User: Which surface does this nanobody cover on its target, a YchJ family protein from Actinomycetes?

Target sequence: MPATTAEALMRSRFTAYVLGDEDHLFRSWHPRTRPPGPYCHPGTRWTRLEIHEVVEAGAPTGAGLPGPGEAIVDFTAHCTTSDMRGRPVGDALHERSLFRRRGGRWVYVEAVGDDSRGRRG

Starting nanobody: QVQLQESGGGLVQAGGSLRLSCTTSGLTSSIRELSWFRQAPGEEREFVGAIYLYVGSTDYADSVKGRFTISRDNAKNTFYLQMNSLKTEDTAVYYCAARAMGSSFGILFTDYWGQGTQVTVSS

Backbone model:
Amino acid sequence: MPATTAEALMRSRFTAYVLGDEDHLFRSWHPRTRPPGPYCHPGTRWTRLEIHEVVEAGAPTGAGLPGPGEAIVDFTAHCTTSDMRGRPVGDALHERSLFRRRGGRWVYVEAVGDDSRGRRG
Amino acid sequence: QVQLQESGGGLVQAGGSLRLSCTTSGLTSSIRELSWFRQAPGEEREFVGAIYLYVGSTDYADSVKGRFTISRDNAKNTFYLQMNSLKTEDTAVYYCAARAMGSSFGILFTDYWGQGTQVTVSS
């Protein structure tokens, strides 16, 4: 069943990173921004996803981000990774991720830069 | 793309002190681990100490605990190895190193190494 929201897609992609499901990651990545694989790295074990904010465009508008058919998911993903000696150490990735609707399904596009002007204002 | 440059090496008498510096540049916000390693002639490279930037902790090899201290100056993008009570066994080339995390969710770590600086401890 395809994800019906950007948040649902983000959660499914996190599970794919946990399970090493390279195919789901490939198929849910926008082709223009998709890097060459592999996407899952055996030295990193993802353990918890924390979603802070989901911003979706409702009706088409000319203002702000995201645009129509787009969403931003702001999250922190927690992991255990390896230090330079190969020992386990905790870490996390914080990202604001752009998702776009394509043909009735959502795909991940890219991390977006700091849009703090709106938050500062 | 992280660059590392060590400085501060030299000749010091046993019992003395020396401070090494490692200046970091490039995508320094991606750095998750800063560390010092050393290598004496004919020996394998060995761990000296590290600072883990996300968890905020430090670790040191047993042979240097209590004598060596890692610190940072965030304004100068520099981290230091303060070496006190130096012994002839501390003679080595000292390398600073960094492990950087990629910015995408798909995480790649890249390790960067400095060129090394010679520390010679004379009796």

Model: It covers a stretch of strands, the loop joining two of them, and a neighbouring hydrophobic patch partly formed by a helix. The target's loop carries M84 and R85, while its patch includes F14, Y17, W46, F75, A77 and L93. Numbering is sequential along each chain, without an antibody scheme. Every structure and outcome here is a model's prediction, not a measurement.

User: Each round changes the incumbent, the best binder so far. What does R99→Y do in CDR3?

Model: It is predicted to be harmless, with no real gain, so the starting design stays. Arginine hydrogen-bonds to the backbone of target S82 and D83. Tyrosine gives up those bonds but keeps the contact with M84 and lies against D83, which may compensate.

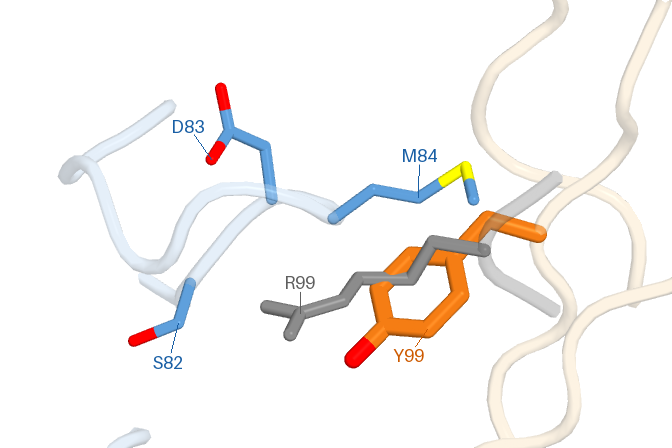
R99→Y beside target S82, D83 and M84, with the old side chain gray, the new one orange and target residues blue. Only one of the repeated predictions is pictured each time, with dashes for its possible hydrogen bonds; the text follows the consensus of the predictions, so the two can differ.

User: And L108→P, further along CDR3?

Model: Predicted binding is about the same, and leucine stays. Either side chain rests against target H41.

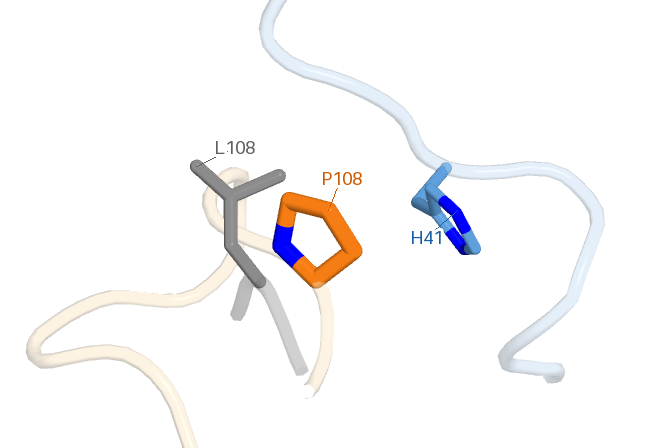
L108→P beside target H41.

User: What about Y54→L/R99→H?

Model: The pair is predicted to be harmful. In CDR2, leucine still touches target D91 but loses the tyrosine's contact with A92, and binder V55 leaves target G90. The shorter histidine keeps the bond to target S82 but not to D83. Either change could be responsible.

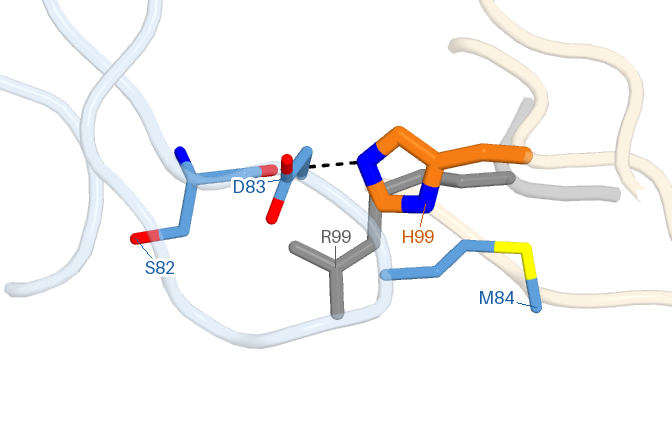
R99→H with target S82, D83 and M84.

User: How does R32→Y/D59→N fare?

Model: Predicted binding is weaker. In CDR1, R32 has a salt bridge with target D91, and in CDR2, D59 has salt bridges with target R85 and R87. The pose shifts: tyrosine settles against target T81, V89 and D91 and bonds to the S82 backbone, while asparagine makes just a hydrogen bond to R85. These neutral contacts apparently cannot replace the charge pairs.

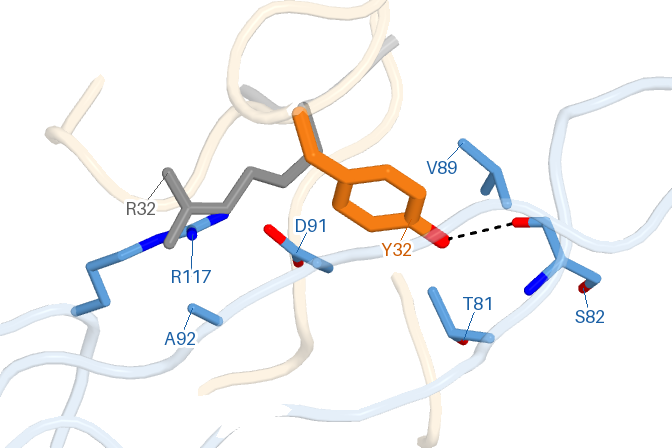
R32→Y among target T81, S82, V89, D91 and A92.

User: And E33→Y/Y52→F?

Model: This is predicted to be harmful. Tyrosine at 33 retains the glutamate's contacts with target D83 and M84. Phenylalanine at 52 still lies on target D83 and V89, but without a hydroxyl it cannot hydrogen-bond to D83, R85 or R87. That loss is a plausible cause, though the changes are not separated.

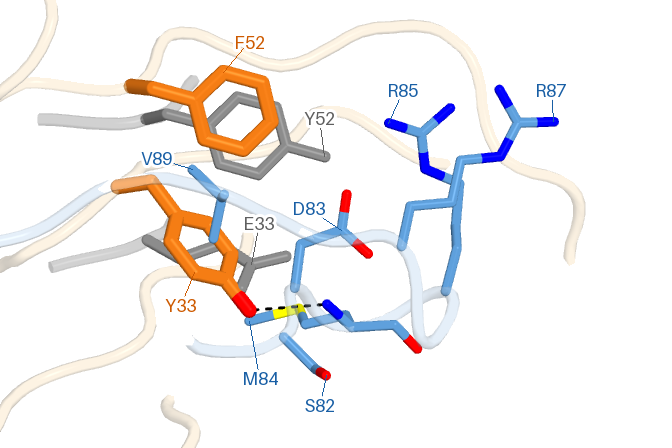
E33→Y/Y52→F near target D83, M84, R85, R87 and V89.

User: What happens with F105→M/G106→D in CDR3?

Model: Predicted binding is stronger, and this becomes the incumbent. Methionine takes the ring's place in the target's hydrophobic patch, keeping F14, Y17, F75, A77 and L93 and adding W46, though contact with M10 and a backbone bond to E95 go. Where glycine only grazes the target, aspartate lies against W29 and Y39, and its backbone bonds to H41. A flexible side chain and broader coverage may both contribute.

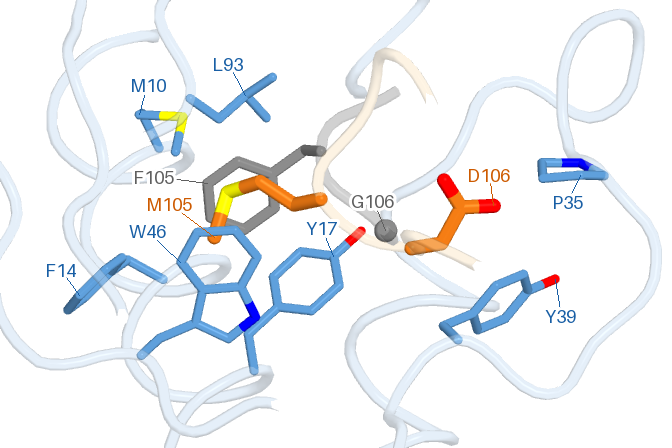
F105→M/G106→D with target M10, F14, Y17, Y39, W46 and L93.

User: What about Y54→L/M105→F?

Model: The combination is predicted to be harmful. Phenylalanine touches everything methionine does, plus target M10, yet binder D106 loses target W29. Leucine again misses target A92, and binder R32 loses its bond to that residue's backbone. Y54→L has now appeared in two weaker designs, so the restored phenylalanine cannot take the blame by itself.

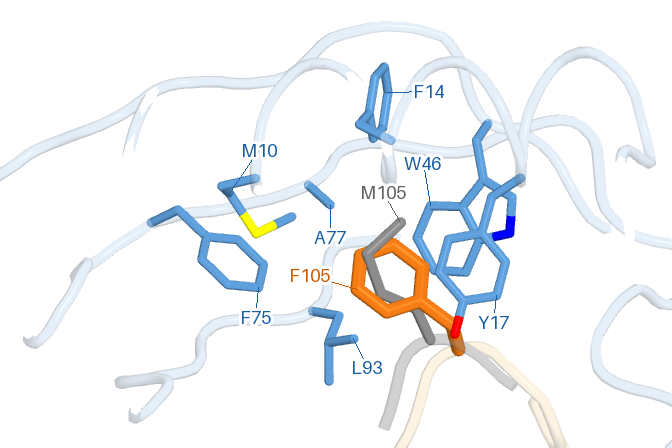
M105→F among target M10, F14, Y17, W46, F75, A77 and L93.

User: And S104→T/F109→Y?

Model: These CDR3 changes are predicted to be helpful, and both are carried forward. Threonine rests on target E95, which serine only brushes. Tyrosine preserves the ring's contact with target T81, and its hydroxyl adds a hydrogen bond to D91. Each is a small addition to an existing shape, and their shares of the gain are unknown.

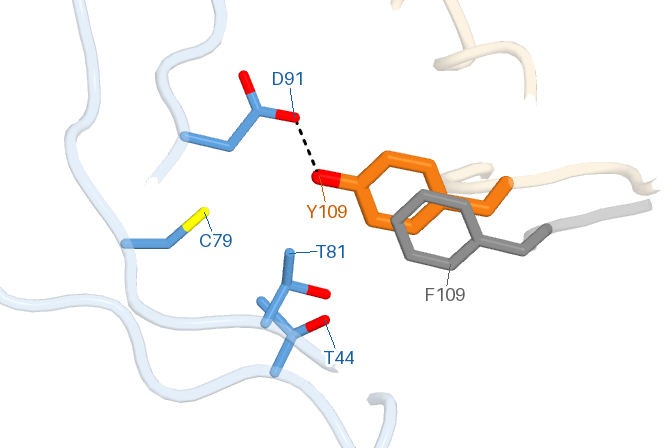
F109→Y near target T44, C79, T81 and D91.

User: What does E33→R/Y54→Q do?

Model: Predicted binding is much weaker. Arginine still touches target M84 but loses the glutamate's bond to its backbone and the contact with D83. Binder Y52 loses its bond to D83 too, and binder K65 ends up near the like-charged target R85. Glutamine bonds to target D91 but gives up the ring's packing along G90, D91 and A92.

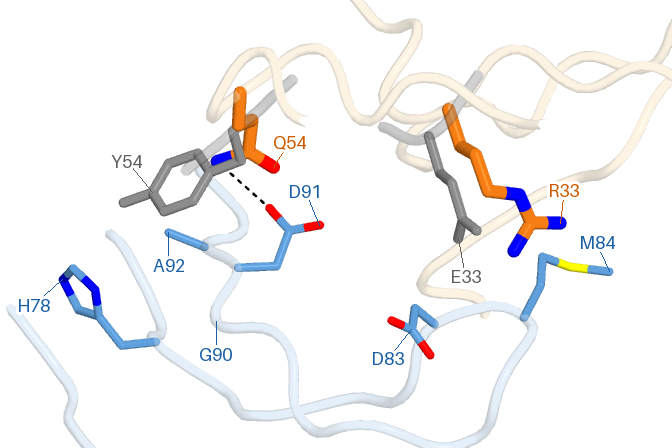
E33→R/Y54→Q with target D83, M84, G90, D91 and A92.

User: How about D59→G/D106→V?

Model: Together they are predicted to be harmful. Glycine abandons the salt bridge to target R85. Valine matches the aspartate's contacts with target Y17, W29, Y39 and H41, so the missing charge at 59 is the likelier cause, although several other CDR3 contacts also shift.

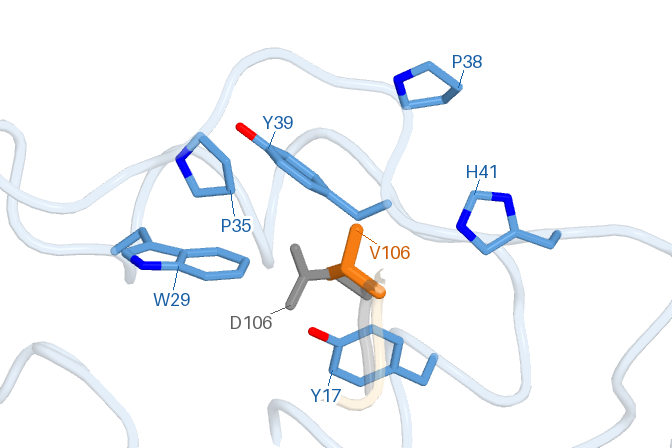
D106→V among target Y17, W29, Y39 and H41.

User: And M105→L alone?

Model: Predicted binding weakens. Leucine keeps target Y17, W46, F75 and L93 but loses F14 and A77. Being hydrophobic is seemingly not enough: the branched side chain may lack the reach to fill this patch.

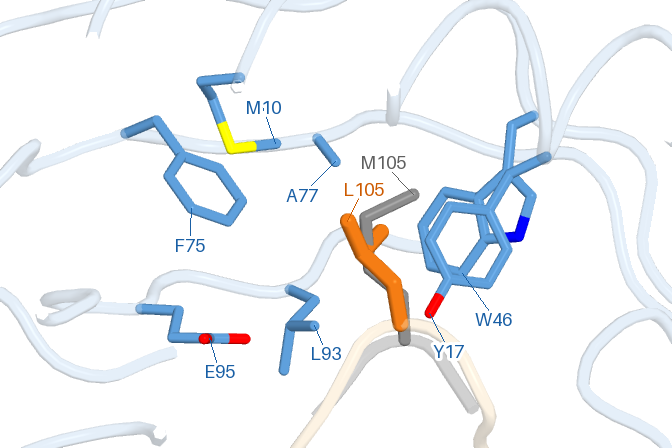
M105→L with target Y17, W46, F75, A77 and L93.

User: What about G102→T in CDR3?

Model: It is predicted to be harmful. Both residues hardly meet target L93, and binder L108 loses target H41. The local contacts explain little, but the loop may need a backbone shape that glycine adopts more easily.

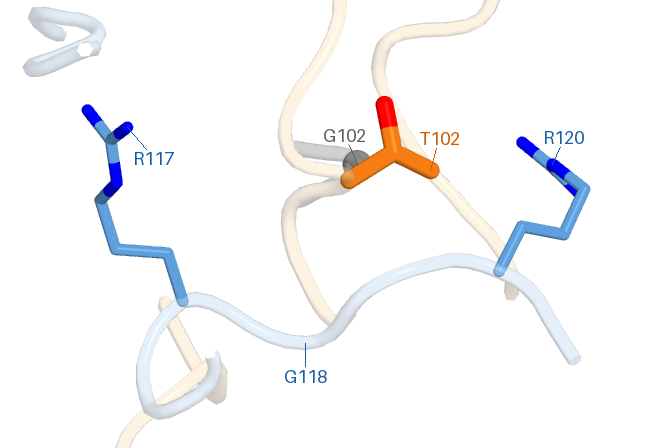
G102→T near target R117, G118 and R120.

User: And next door, S103→W?

Model: Weaker binding is predicted. Serine skims target L93 and E95, whereas tryptophan lies against R117 and R119 near the target's C terminus. That arginine- and glycine-rich tail is probably mobile, so touching it may not repay the cost of accommodating a large ring.

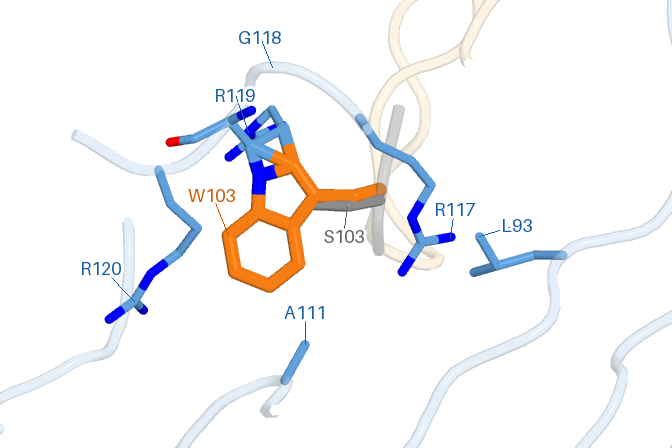
S103→W with target L93, R117 and R119.

User: Binder E33 sits near target D83, a like charge. What does E33→K do?

Model: It is predicted to be very harmful. Lysine finds no lasting contact, so the packing on target D83 and M84 and the bond to the M84 backbone vanish. As with arginine here, binder Y52 loses its bond to D83 and binder K65 approaches target R85. The glutamate probably helps seat this target loop, which outweighs any repulsion.

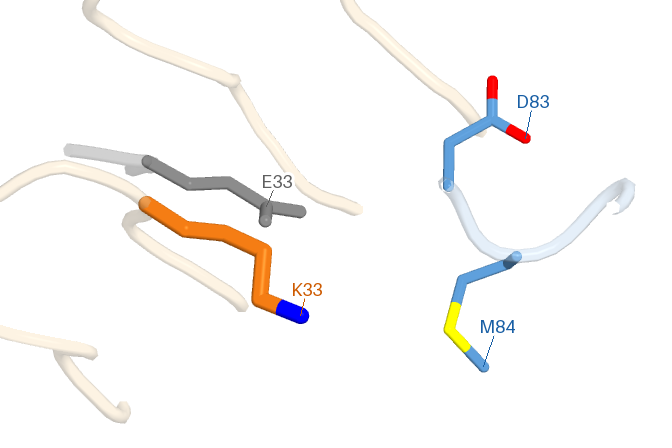
E33→K beside target D83 and M84.

User: How does M101→L/L108→I fare?

Model: Predicted binding is far weaker. In the incumbent's CDR3, M101 lies across target D91, A92 and L93, but leucine holds none of them. Isoleucine keeps target H41. Binder M105 also loses target F14 and W46, which suggests that the pair disturbs the seating of the whole loop.

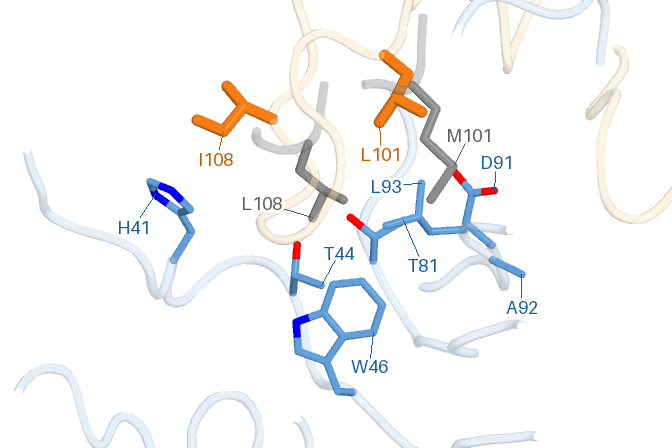
M101→L/L108→I with target H41, W46, D91, A92 and L93.

User: And Y52→F/Y54→G?

Model: The pair is predicted to be harmful. Position 52 loses its hydrogen bonds to target D83 and R85, and glycine at 54 leaves almost nothing against target G90, D91 and A92. New contacts elsewhere, including a bond from binder T104 to target E95, do not appear to compensate.

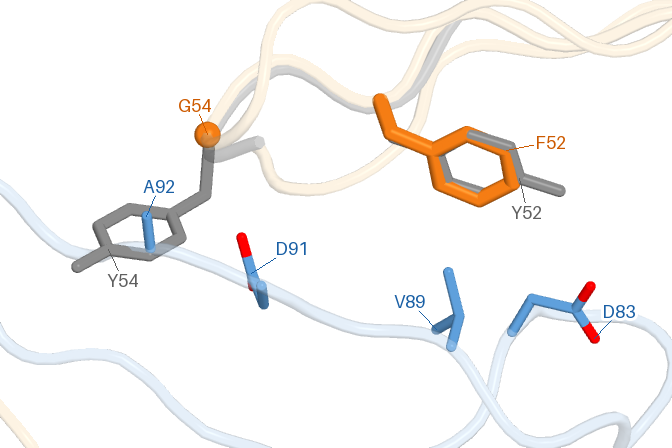
Y52→F/Y54→G near target D83, V89, D91 and A92, with the old binder laid onto the new pose.

User: What does L108→P do on the present incumbent?

Model: This time it is predicted to be helpful, and proline is kept. Both residues touch target H41, so contacts do not explain the gain. Proline restricts the backbone, which may suit CDR3 now that positions 104, 105, 106 and 109 have changed, whereas it makes no clear difference in the starting loop.

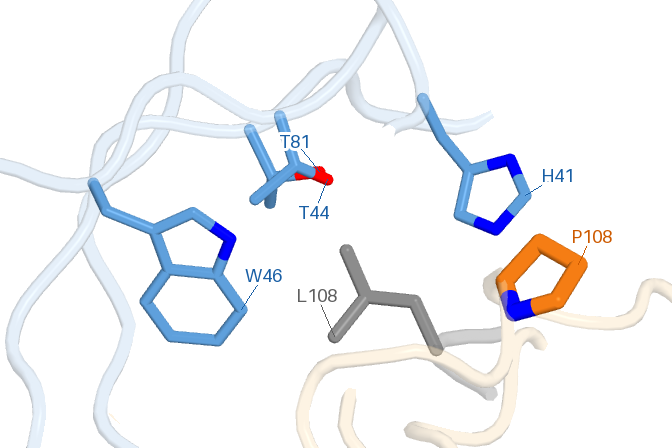
L108→P with target H41, T44, W46 and T81.

User: And S103→P?

Model: It is predicted to be harmless but no better, so serine stays. Like serine, proline only skims target L93 and E95, while binder Y52 loses its contact with target V89. The position seems to tolerate a compact residue.

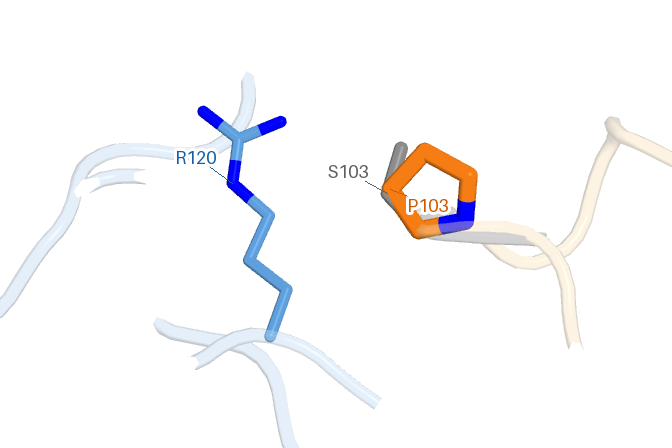
S103→P near target R120.

User: Which design is best overall?

Model: The incumbent carrying S104→T/F105→M/G106→D/L108→P/F109→Y, all in CDR3. Its predicted binding is much stronger than the start's, and its interface is modelled with confidence.

Final nanobody: QVQLQESGGGLVQAGGSLRLSCTTSGLTSSIRELSWFRQAPGEEREFVGAIYLYVGSTDYADSVKGRFTISRDNAKNTFYLQMNSLKTEDTAVYYCAARAMGSTMDIPYTDYWGQGTQVTVSS

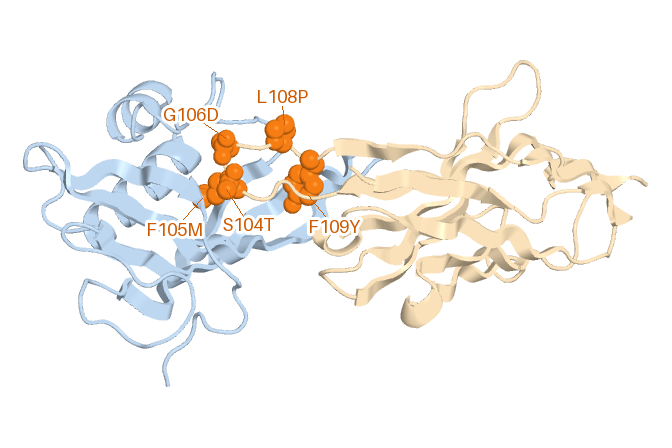
The whole final complex, with the target pale blue, the binder pale orange and side chains that differ from the start as orange spheres.

User: So what does this target want from a binder?

Model: For the target's hydrophobic patch, the predictions favor a long, flexible methionine at binder 105, with a side chain at 106 to cover target Y17, W29 and Y39. They favor glycine at 102, a compact residue at 103 and, in this version of CDR3, proline at 108.

Around target M84 and R85, they favor glutamate at binder 33, a tyrosine hydroxyl at 52 and a negative charge at 59, while binder F37, A97, R99, D111 and W113 surround M84. Along target G90 to L93, they favor arginine at binder 32, tyrosines at 54 and 109, and methionine at 101. Apart from position 33, these preferences rest on paired changes and are less certain.

The predictions argue against a positive charge at binder 33, threonine at 102, a bulky ring at 103, and leucine at 105 and probably 101. They also discourage stripping away the salt bridges and hydroxyl bonds that meet target D83, R85 and D91.